# Mutating a nanobody against the heme-degrading monooxygenase HmoA

The surface that the nanobody covered on HmoA, a heme-degrading monooxygenase from Streptomycetaceae, ran from a helix through a short loop into a β-sheet. It offered a small nonpolar patch, exposed backbone groups and side chains of both charges.

Target sequence: MVLEIAAMEIRAGAEDEFTAAYAEVRRSVLTHPGVHEIRLVRGVESTSRFMLLVEWEDVSTHEKFRQSEQFQTWRWTLAPYLAAPSQGEHYRDV

Starting nanobody: QVQLVESGGGLVQAEGSLRLSCLVSGDIFSDFILGWYRQAPGKQREFVAKIISGDLLVYADSVRGRFTISKDNSKKTLYLQMGSLQPEDTAVYYCRLAQRGSYWGQGTQVTVSS

Modelled complex:
């Protein structure tokens, strides 16, 4: 299992709407067997900065998911709230 | 604090059946993910099945049609009914609760003999 961490900068004033939109698409993504957990956390110091944490079966599972209709729905739903492009990287426990 | 205790593992012949139980002590939040994972010797832990909020059931391809995940809210127990067992299903099976953090049981051994 690998952890994806992605910083998401949200347009000022859109944070609550973003959080609600995330909650709607979270369940759909969780129906994918290769997605083990999703968490979204919000910055305390920077309240428009969020971090997405996704536990994937492996990196190739995430890469394959990016070609799916579920990913297109995720992107379509959440991208309008982003102030800047977001990208994630994969990590393992040490 | 949440605790998870698995039971029901053992030795069973190929094509046999087994039911695993996981007793959950503590509060379960509405955005929960309850699931089963397994780890065979020398392999990484892998996903088996999960129940997510809204009682949606998700299975790994390798167990779909043979295993059934369920829960009993009154007993605070998660179940895995395993059928048509094969030697490749031999592993330690772990119960997991993910809710604002992740909690794991100690695991229960399942051994499928040919």
């Amino acid at each position: 299992m690998v952890l994806e961490i992605a910083a998401m900068e949200i347009r000022a004033g859109a944070e609550d709407e973003f959080t609600a939109a995330y909650a709607e698409v979270r369940r759909s993504v969780l129906t994918h067997p290769g997605v083990h957990e999703i968490r979204l956390v919000r910055g305390v110091e920077s309240t428009s900065r969020f971090m997405l944490l996704v536990e994937w079966e492996d990196v190739s599972t995430h890469e394959k998911f990016r070609q799916s209709e579920q990913f297109q729905t995720w992107r379509w739903t959440l991208a309008p709230y982003l102030a800047a492009p977001s990208q994630g990287e994969h990590y393992r426990d040490v | 604090q949440v605790q998870l205790v698995e039971s029901g593992g053992g030795l069973v012949q190929a094509e046999g059946s087994l039911r695993l139980s996981c007793l959950v002590s503590g509060d379960i939040f509405s955005d929960f993910i309850l699931g089963w994972y397994r780890q065979a010797p020398g392999k990484q832990r892998e996903f088996v099945a999960k129940i997510i909020s809204g009682d949606l059931l998700v299975y790994a391809d390798s167990v779909r049609g043979r295993f059934t995940i369920s829960k009993d809210n009154s007993k605070k127990t998660l179940y895995l009914q395993m059928g048509s067992l094969q030697p490749e299903d031999t592993a330690v099976y772990y119960c997991r609760l993910a809710q604002r953090g992740s909690y794991w049981g100690q695991g229960t051994q399942v051994t499928v003999s040919s």

All structures and effects on binding came from computation, with none measured. Residues were numbered sequentially along each chain, without an antibody numbering scheme.

At the start, the nanobody's CDR1 and CDR2 loops lay against target Arg27, Leu30, Thr31 and Pro33. Its framework residues Tyr37 and Phe47 met target His36 and Pro33, respectively, while Arg96 in CDR3 formed salt bridges with target Glu37 and Glu55. Each variant was compared with its parent, the best design up to that point.

## Lys50Ile and Ser53Glu

In CDR2, Lys50 hydrogen-bonded to the backbone of target Leu30, His32 and Val35, and Ser53 grazed target Arg27. Predicted affinity fell sharply, so the starting design remained the parent.

The variant could not be placed reliably on the target. Isoleucine's side chain cannot donate hydrogen bonds, so an anchor on the target loop was probably lost, although Glu53 may have contributed.

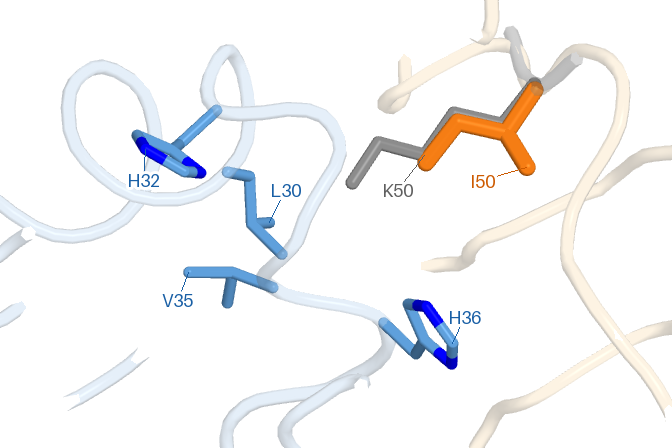
Lys50Ile is overlaid on the parent's pose near target Leu30, His32, Val35 and His36, with the old side chain gray, the new one orange and target residues blue. Throughout, dashed lines are the polar contacts of just the one model drawn; a bond that most other predictions lack is treated as absent in the text.

## Ile52Ser and Leu56Met

Ile52 and Leu56, both in CDR2, rested against target Leu30 and Arg27, respectively. The pair of mutations was expected to enhance affinity, and this variant became the parent.

The nanobody shifted, leaving Ser52 just touching target Thr31 and Met56 lying across Thr31 and Pro33. Binder Asp31 gained packing and a salt bridge with target Arg27, and binder Tyr37 moved from target His36 to Met1. Binder Ile33 lost contact with target Glu37, as did binder Phe47 with target Pro33. A smaller residue and a more flexible one may together have allowed a better seating.

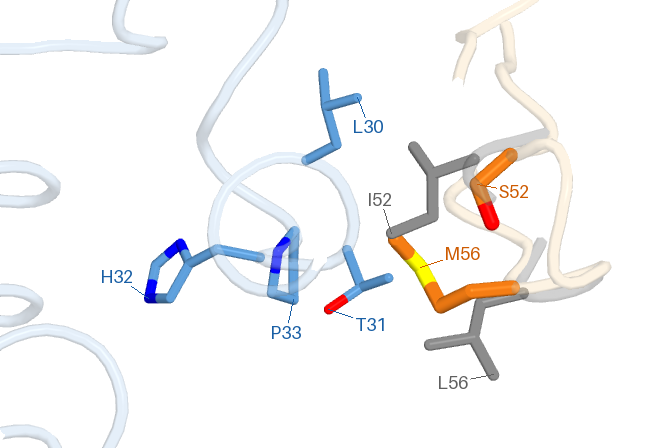
Ile52Ser and Leu56Met appear beside target Leu30, Thr31, His32 and Pro33, with the old binder laid onto the new pose.

## Ile33Val and Arg100Asn

In this parent, Ile33 of CDR1 contacted target Leu30 and His36, while Arg100 of CDR3 only skimmed target Arg26 and Arg39. Predicted affinity rose, and both mutations were carried forward alongside Ser52 and Met56.

Val33 sat against target Leu30 and Thr31. Asn100 hydrogen-bonded to target Tyr22 and the Leu40 backbone, and lay against Arg39. Nearby, binder Gly101 gained a backbone-to-backbone hydrogen bond with target Ile38. Replacing a positive charge near two arginines with a neutral amide plausibly let CDR3 settle along the strand, though the effects of the two mutations were not separated.

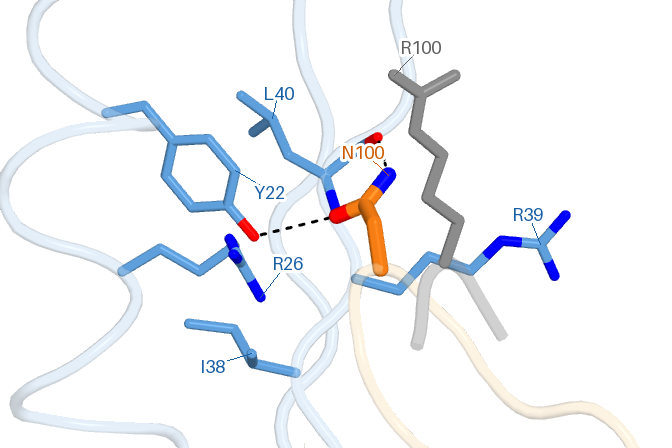
Arg100Asn is shown among target Tyr22, Arg26, Ile38, Arg39 and Leu40.

## Phe32Lys and Asn100Phe

Phe32 in CDR1 made only glancing contact with target Leu30, whereas binder Asn100 bonded to target Tyr22 and Leu40. The result was a large predicted loss, and the parent was kept.

No dependable binding pose emerged. Phenylalanine lacks the amide that made those hydrogen bonds, a likely cause, but the new charge at position 32 could also have mattered.

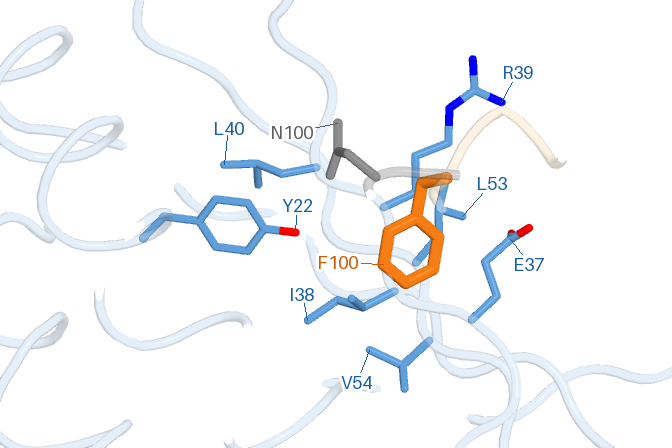
Asn100Phe is laid onto the parent's pose near target Tyr22, Ile38, Arg39 and Leu40.

## Phe32Trp and Ala98Lys

Binder Phe32 and Ala98, the latter in CDR3, both brushed target Leu30, and Ala98 also lightly touched target His36 and Glu37. Predicted affinity dropped steeply, and neither mutation was retained.

The new contacts were uncertain, and the faint original ones explained little. Either larger side chain may have crowded the interface.

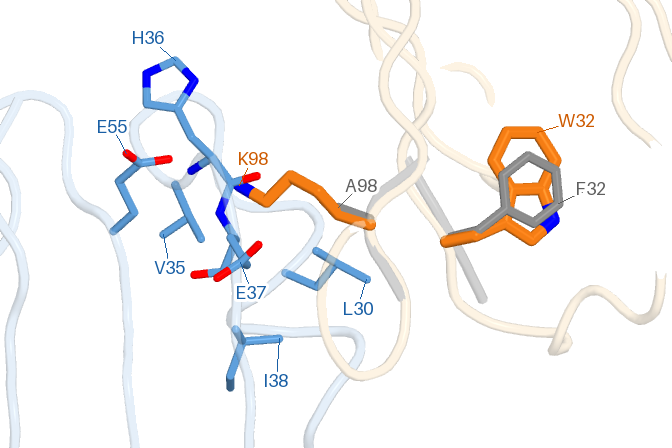
Phe32Trp and Ala98Lys are superimposed on the parent's pose beside target Leu30, His36, Glu37 and Glu55.

## Gln99Leu and Asn100Gly

In CDR3, Gln99 bonded through its backbone to target Arg26, next to the bonds from Asn100 to target Tyr22 and Leu40. This variant was expected to reduce affinity greatly and was set aside.

Its placement was unresolved. Leucine could in principle keep a backbone bond, so removal of the Asn100 side chain seemed the likelier cause.

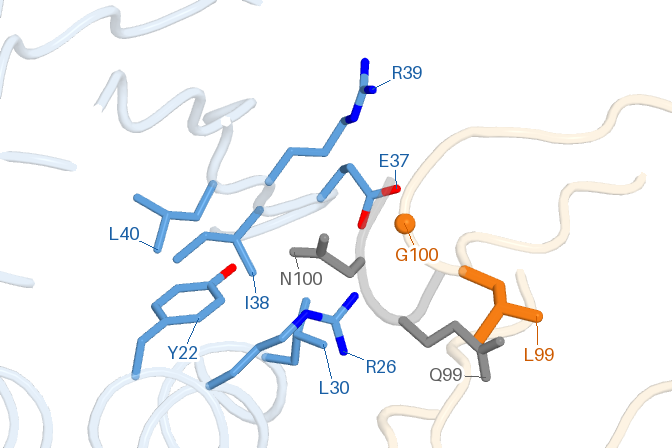
Gln99Leu and Asn100Gly are drawn with target Tyr22, Arg26, Arg39 and Leu40.

## Asn100Phe and Gly101Trp

Binder Asn100 and Gly101 held the target strand at the backbones of Leu40 and Ile38. A large predicted loss followed, leaving the parent unchanged.

No convincing complex was obtained. Besides removing the amide, the mutations put a large ring where glycine may have let the two backbones approach closely.

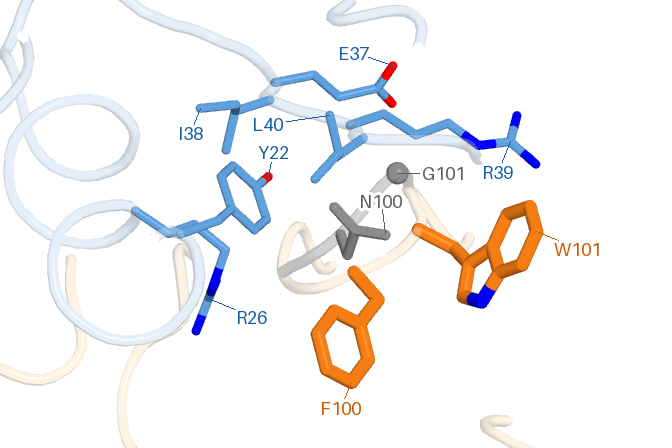
Asn100Phe and Gly101Trp are overlaid on the parent's pose by target Tyr22 and Glu37 through Leu40.

## Asp31Gln and Asn100His

Asp31 in CDR1 paired with target Arg27 and bonded through its backbone to Arg26, while binder Asn100 reached target Tyr22, Arg39 and Leu40. Predicted affinity fell far below that of the parent, which stayed in place.

The variant's pose was unreliable. Glutamine lacks the charge for a salt bridge, and histidine, though polar, may not reproduce asparagine's bonding geometry.

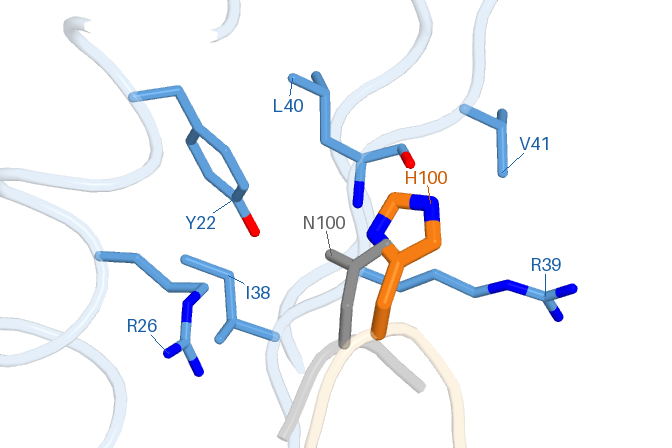
Asn100His is set on the parent's pose among target Tyr22, Arg26, Arg39 and Leu40.

## Phe32Lys and Ser102Arg

Binder Phe32 scarcely reached target Leu30, whereas Ser102 in CDR3 hydrogen-bonded to target Glu37 through both backbone and side chain. The pair brought a heavy predicted loss and was dropped.

No contacts could be assigned with confidence. Arginine near glutamate might look attractive, but serine's short hydroxyl possibly fitted a spacing that a long side chain could not. Lys32 remained another possible cause.

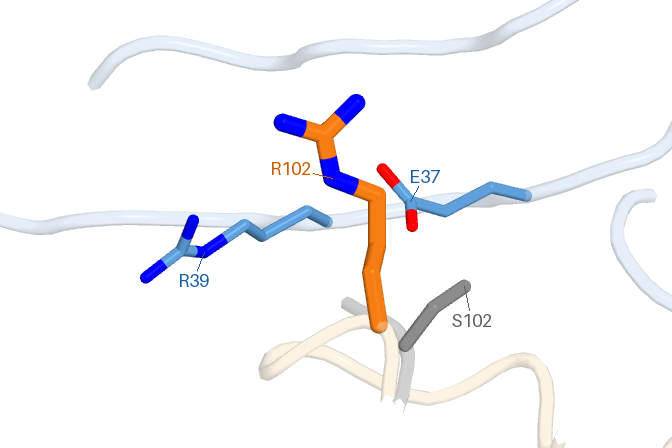
Ser102Arg is laid onto the parent's pose next to target Glu37 and Arg39.

## Ser52Pro and Ala98Ile

Binder Ser52 rested on target Thr31, and binder Ala98 lay just within reach of target Leu30, His36 and Glu37. These mutations were expected to reduce affinity, though less severely than the preceding pair, and the parent stood.

Pro52 kept the Thr31 contact, and Ile98 packed against Leu30 and His36. However, binder Asp31 lost its backbone bond to target Arg26, and binder Arg96 traded packing on target His36 for a bond to its backbone. The added nonpolar contact may have come at the cost of loop geometry.

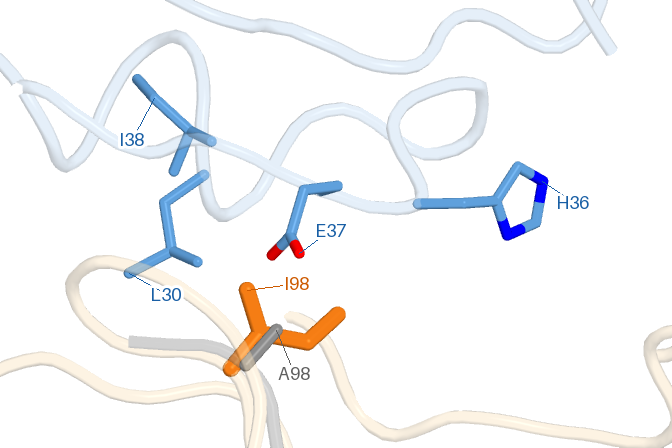
Ala98Ile is shown with target Leu30, His36, Glu37 and Ile38.

## Val58Phe and Gly101Trp

Val58 in CDR2 sat on target Pro33, and binder Gly101 paired with the backbone of target Ile38. Predicted affinity fell greatly, and the variant was discarded.

It had no trustworthy pose. Both mutations added aromatic bulk at close contacts, so either might have pushed the surfaces apart.

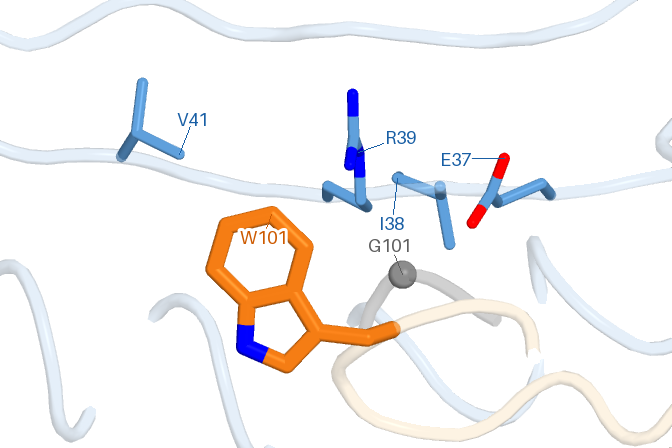
Gly101Trp appears alongside target Glu37, Ile38, Arg39 and Val41.

## Phe29Leu and Ser102Arg

Phe29 in CDR1 lay against target Arg26, and binder Ser102 bonded to target Glu37. The predicted loss was large, and the parent was retained.

The binding arrangement was again uncertain. Arg102 had now fared poorly with two different partners, which pointed toward position 102 without isolating it.

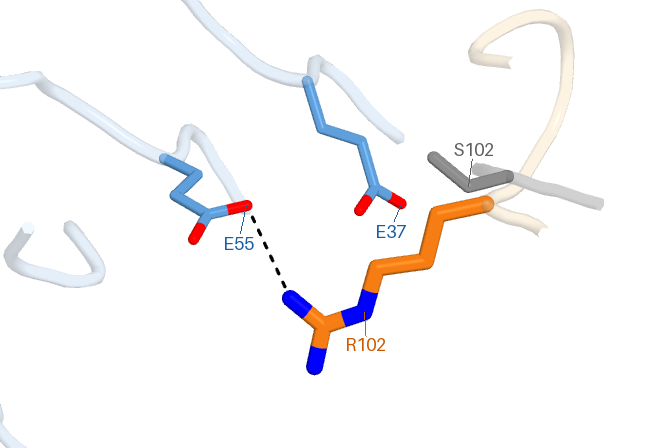
Ser102Arg is drawn near target Glu37 and Glu55.

## Val33Ile and Asn100Pro

Binder Val33 contacted target Leu30 and Thr31, while binder Asn100 bridged target Tyr22 and Leu40. A steep fall in predicted affinity ruled this combination out.

No reliable structure was available to explain it. Proline both removes the amide and restricts the backbone, so it was probably more disruptive than the return to isoleucine.

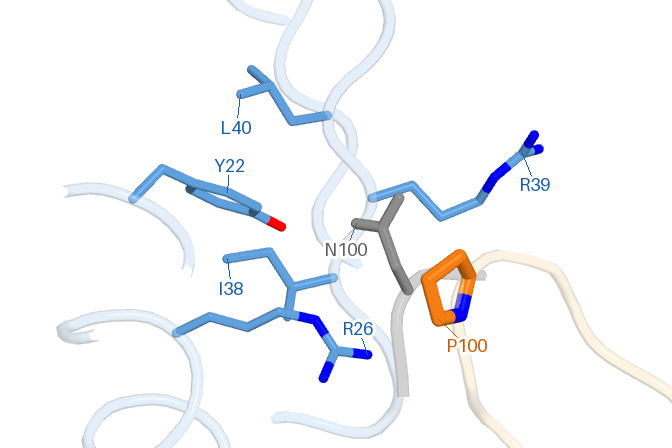
Asn100Pro is shown beside target Tyr22, Arg26, Arg39 and Leu40.

## Ser52Gly and Asn100Phe

Binder Ser52 touched target Thr31, and binder Asn100 engaged target Tyr22, Arg39 and Leu40. The variant was expected to reduce affinity strongly and was not kept.

Like the earlier Phe100 variants, it could not be positioned with confidence. The shared loss of asparagine was the simplest explanation.

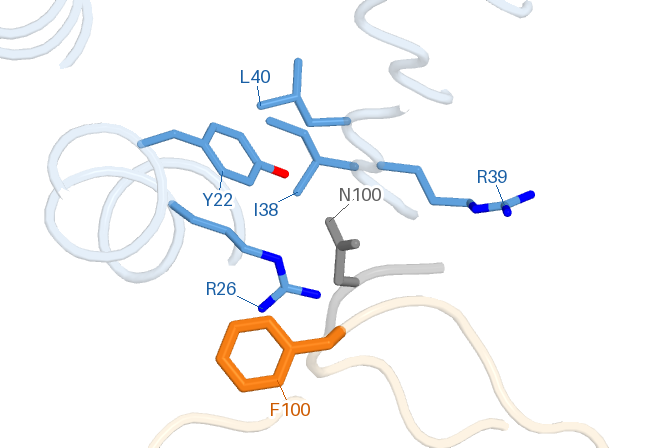
Asn100Phe appears among target Tyr22, Arg26, Ile38, Arg39 and Leu40.

## Ser52Ala and Gly101Asn

Binder Ser52 met target Thr31, and binder Gly101 shared a backbone hydrogen bond with target Ile38. Predicted affinity declined sharply, so the parent remained.

The new contacts were undetermined. Glycine adopts backbone angles that other residues disfavor, so even a modest side chain might have disturbed the strand pairing, though Ala52 could not be excluded.

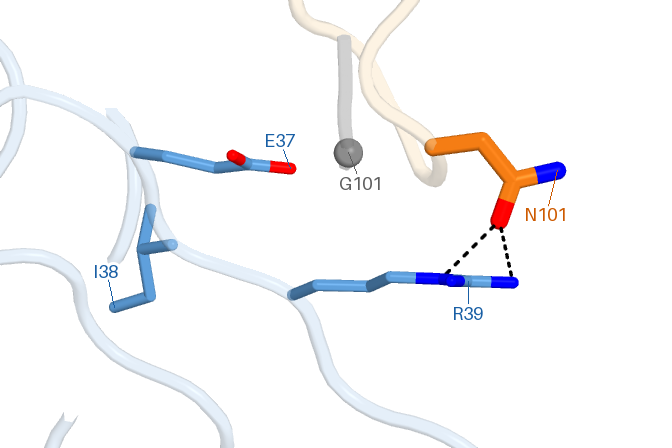
Gly101Asn is drawn with target Glu37, Ile38 and Arg39.

## Asp31His and Ser52Asp

Binder Asp31 and Ser52 met the target helix at Arg27 and Thr31, respectively. Mutating them gave a large predicted loss, and neither change went forward.

No credible pose was found. Histidine presumably gave up the salt bridge, while Asp52 may have placed a charge where it had no partner.

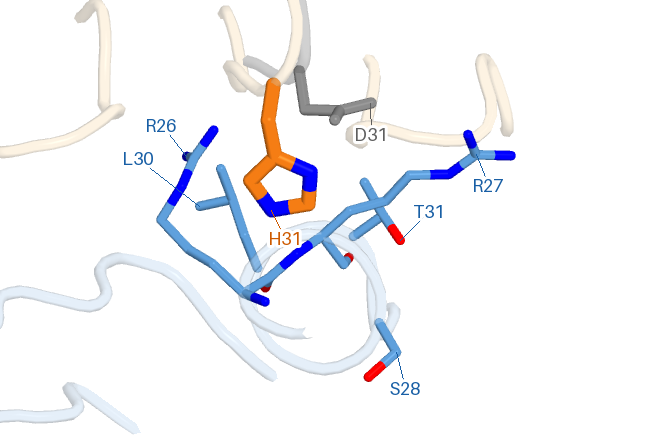
Asp31His is overlaid on the parent's pose near target Arg26, Arg27, Leu30 and Thr31.

## Ala98Gly and Ser102Met

Binder Ala98 grazed target Leu30, His36 and Glu37, and binder Ser102 hydrogen-bonded to that same glutamate. This pair was expected to reduce affinity substantially, and the parent held.

The complex was too uncertain to inspect. Methionine, like arginine, is long and lacks serine's hydroxyl, and Gly98 may also have loosened CDR3.

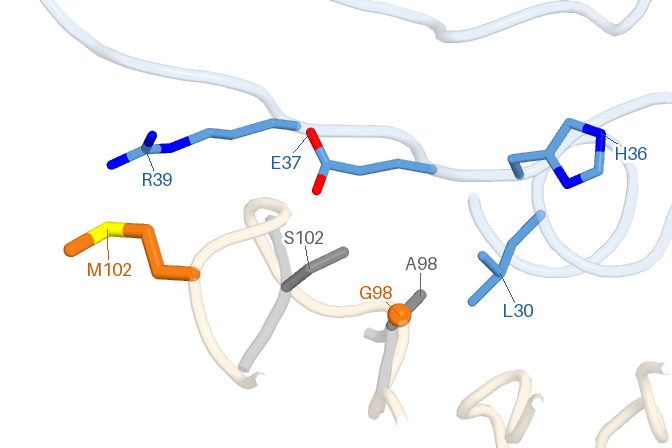
Ala98Gly and Ser102Met are set on the parent's pose by target Leu30, His36, Glu37 and Arg39.

## Phe29Leu and Val33Ile

In CDR1, Phe29 leaned on target Arg26, and Val33 on target Leu30 and Thr31. Predicted affinity was essentially unchanged, so the parent was kept.

Leu29 only brushed Arg26, and Ile33 retained the Leu30 contact. Binder Lys50 lost its bond to target His32 and its packing on Pro33 but met His36, while binder Met56 reached target His32. These similar nonpolar residues seemed tolerated together, suggesting that their earlier partners, Arg102 and Pro100, drove those losses.

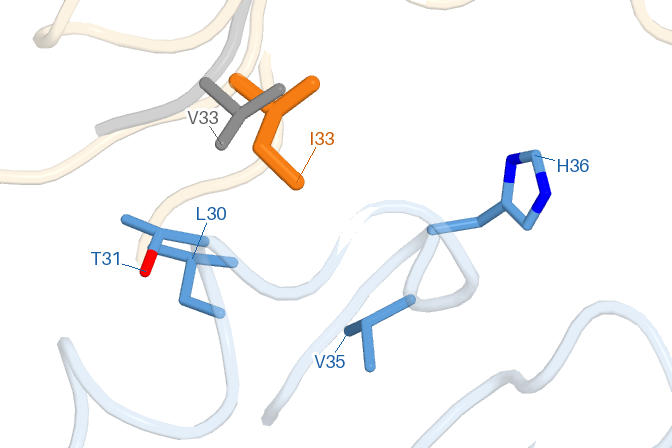
Val33Ile is shown with target Leu30, Thr31, Val35 and His36.

## Ile33Val, Ile52Ser, Leu56Met and Arg100Asn together

The best design carried these four mutations. Its predicted affinity was far above that of the starting nanobody, and its interface was modelled with moderate confidence.

Final nanobody: QVQLVESGGGLVQAEGSLRLSCLVSGDIFSDFVLGWYRQAPGKQREFVAKISSGDMLVYADSVRGRFTISKDNSKKTLYLQMGSLQPEDTAVYYCRLAQNGSYWGQGTQVTVSS

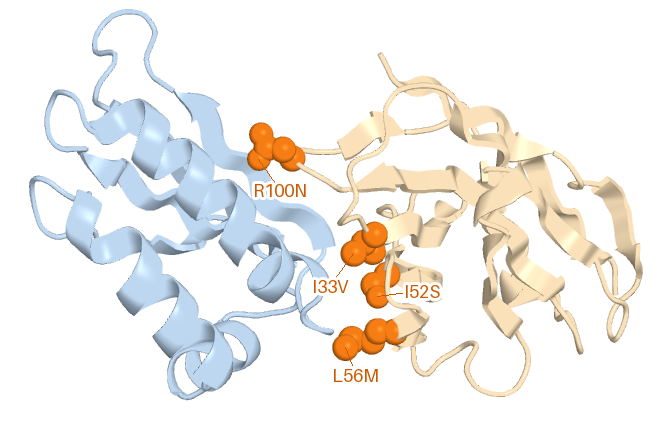
The whole complex shows the target in pale blue and the nanobody in pale orange, with the mutated side chains as orange spheres.

## What the predictions favored on this surface

Along the target strand, the predictions favored small CDR3 residues suited to hydrogen bonding: Asn100 for target Tyr22 and Leu40, Gly101 for the Ile38 backbone, and Ser102 for Glu37. Every variant that replaced one of them suffered a large predicted loss, although each carried two mutations.

Over the helix and loop, the favored binder placed Val33 on target Leu30 and Thr31, a small Ser52 on Thr31, and nonpolar Met56 and Val58 on Pro33. Its charged anchors had specific partners: Asp31 with target Arg27, Lys50 with the target loop's backbone, and Arg96, which was never mutated, with target Glu37 and Glu55.

Binder positions 29 and 33 appeared to accept similar nonpolar residues. The predictions argued against removing the charges at binder positions 31 and 50, enlarging Ala98, or giving up the amide, glycine and hydroxyl at positions 100 to 102.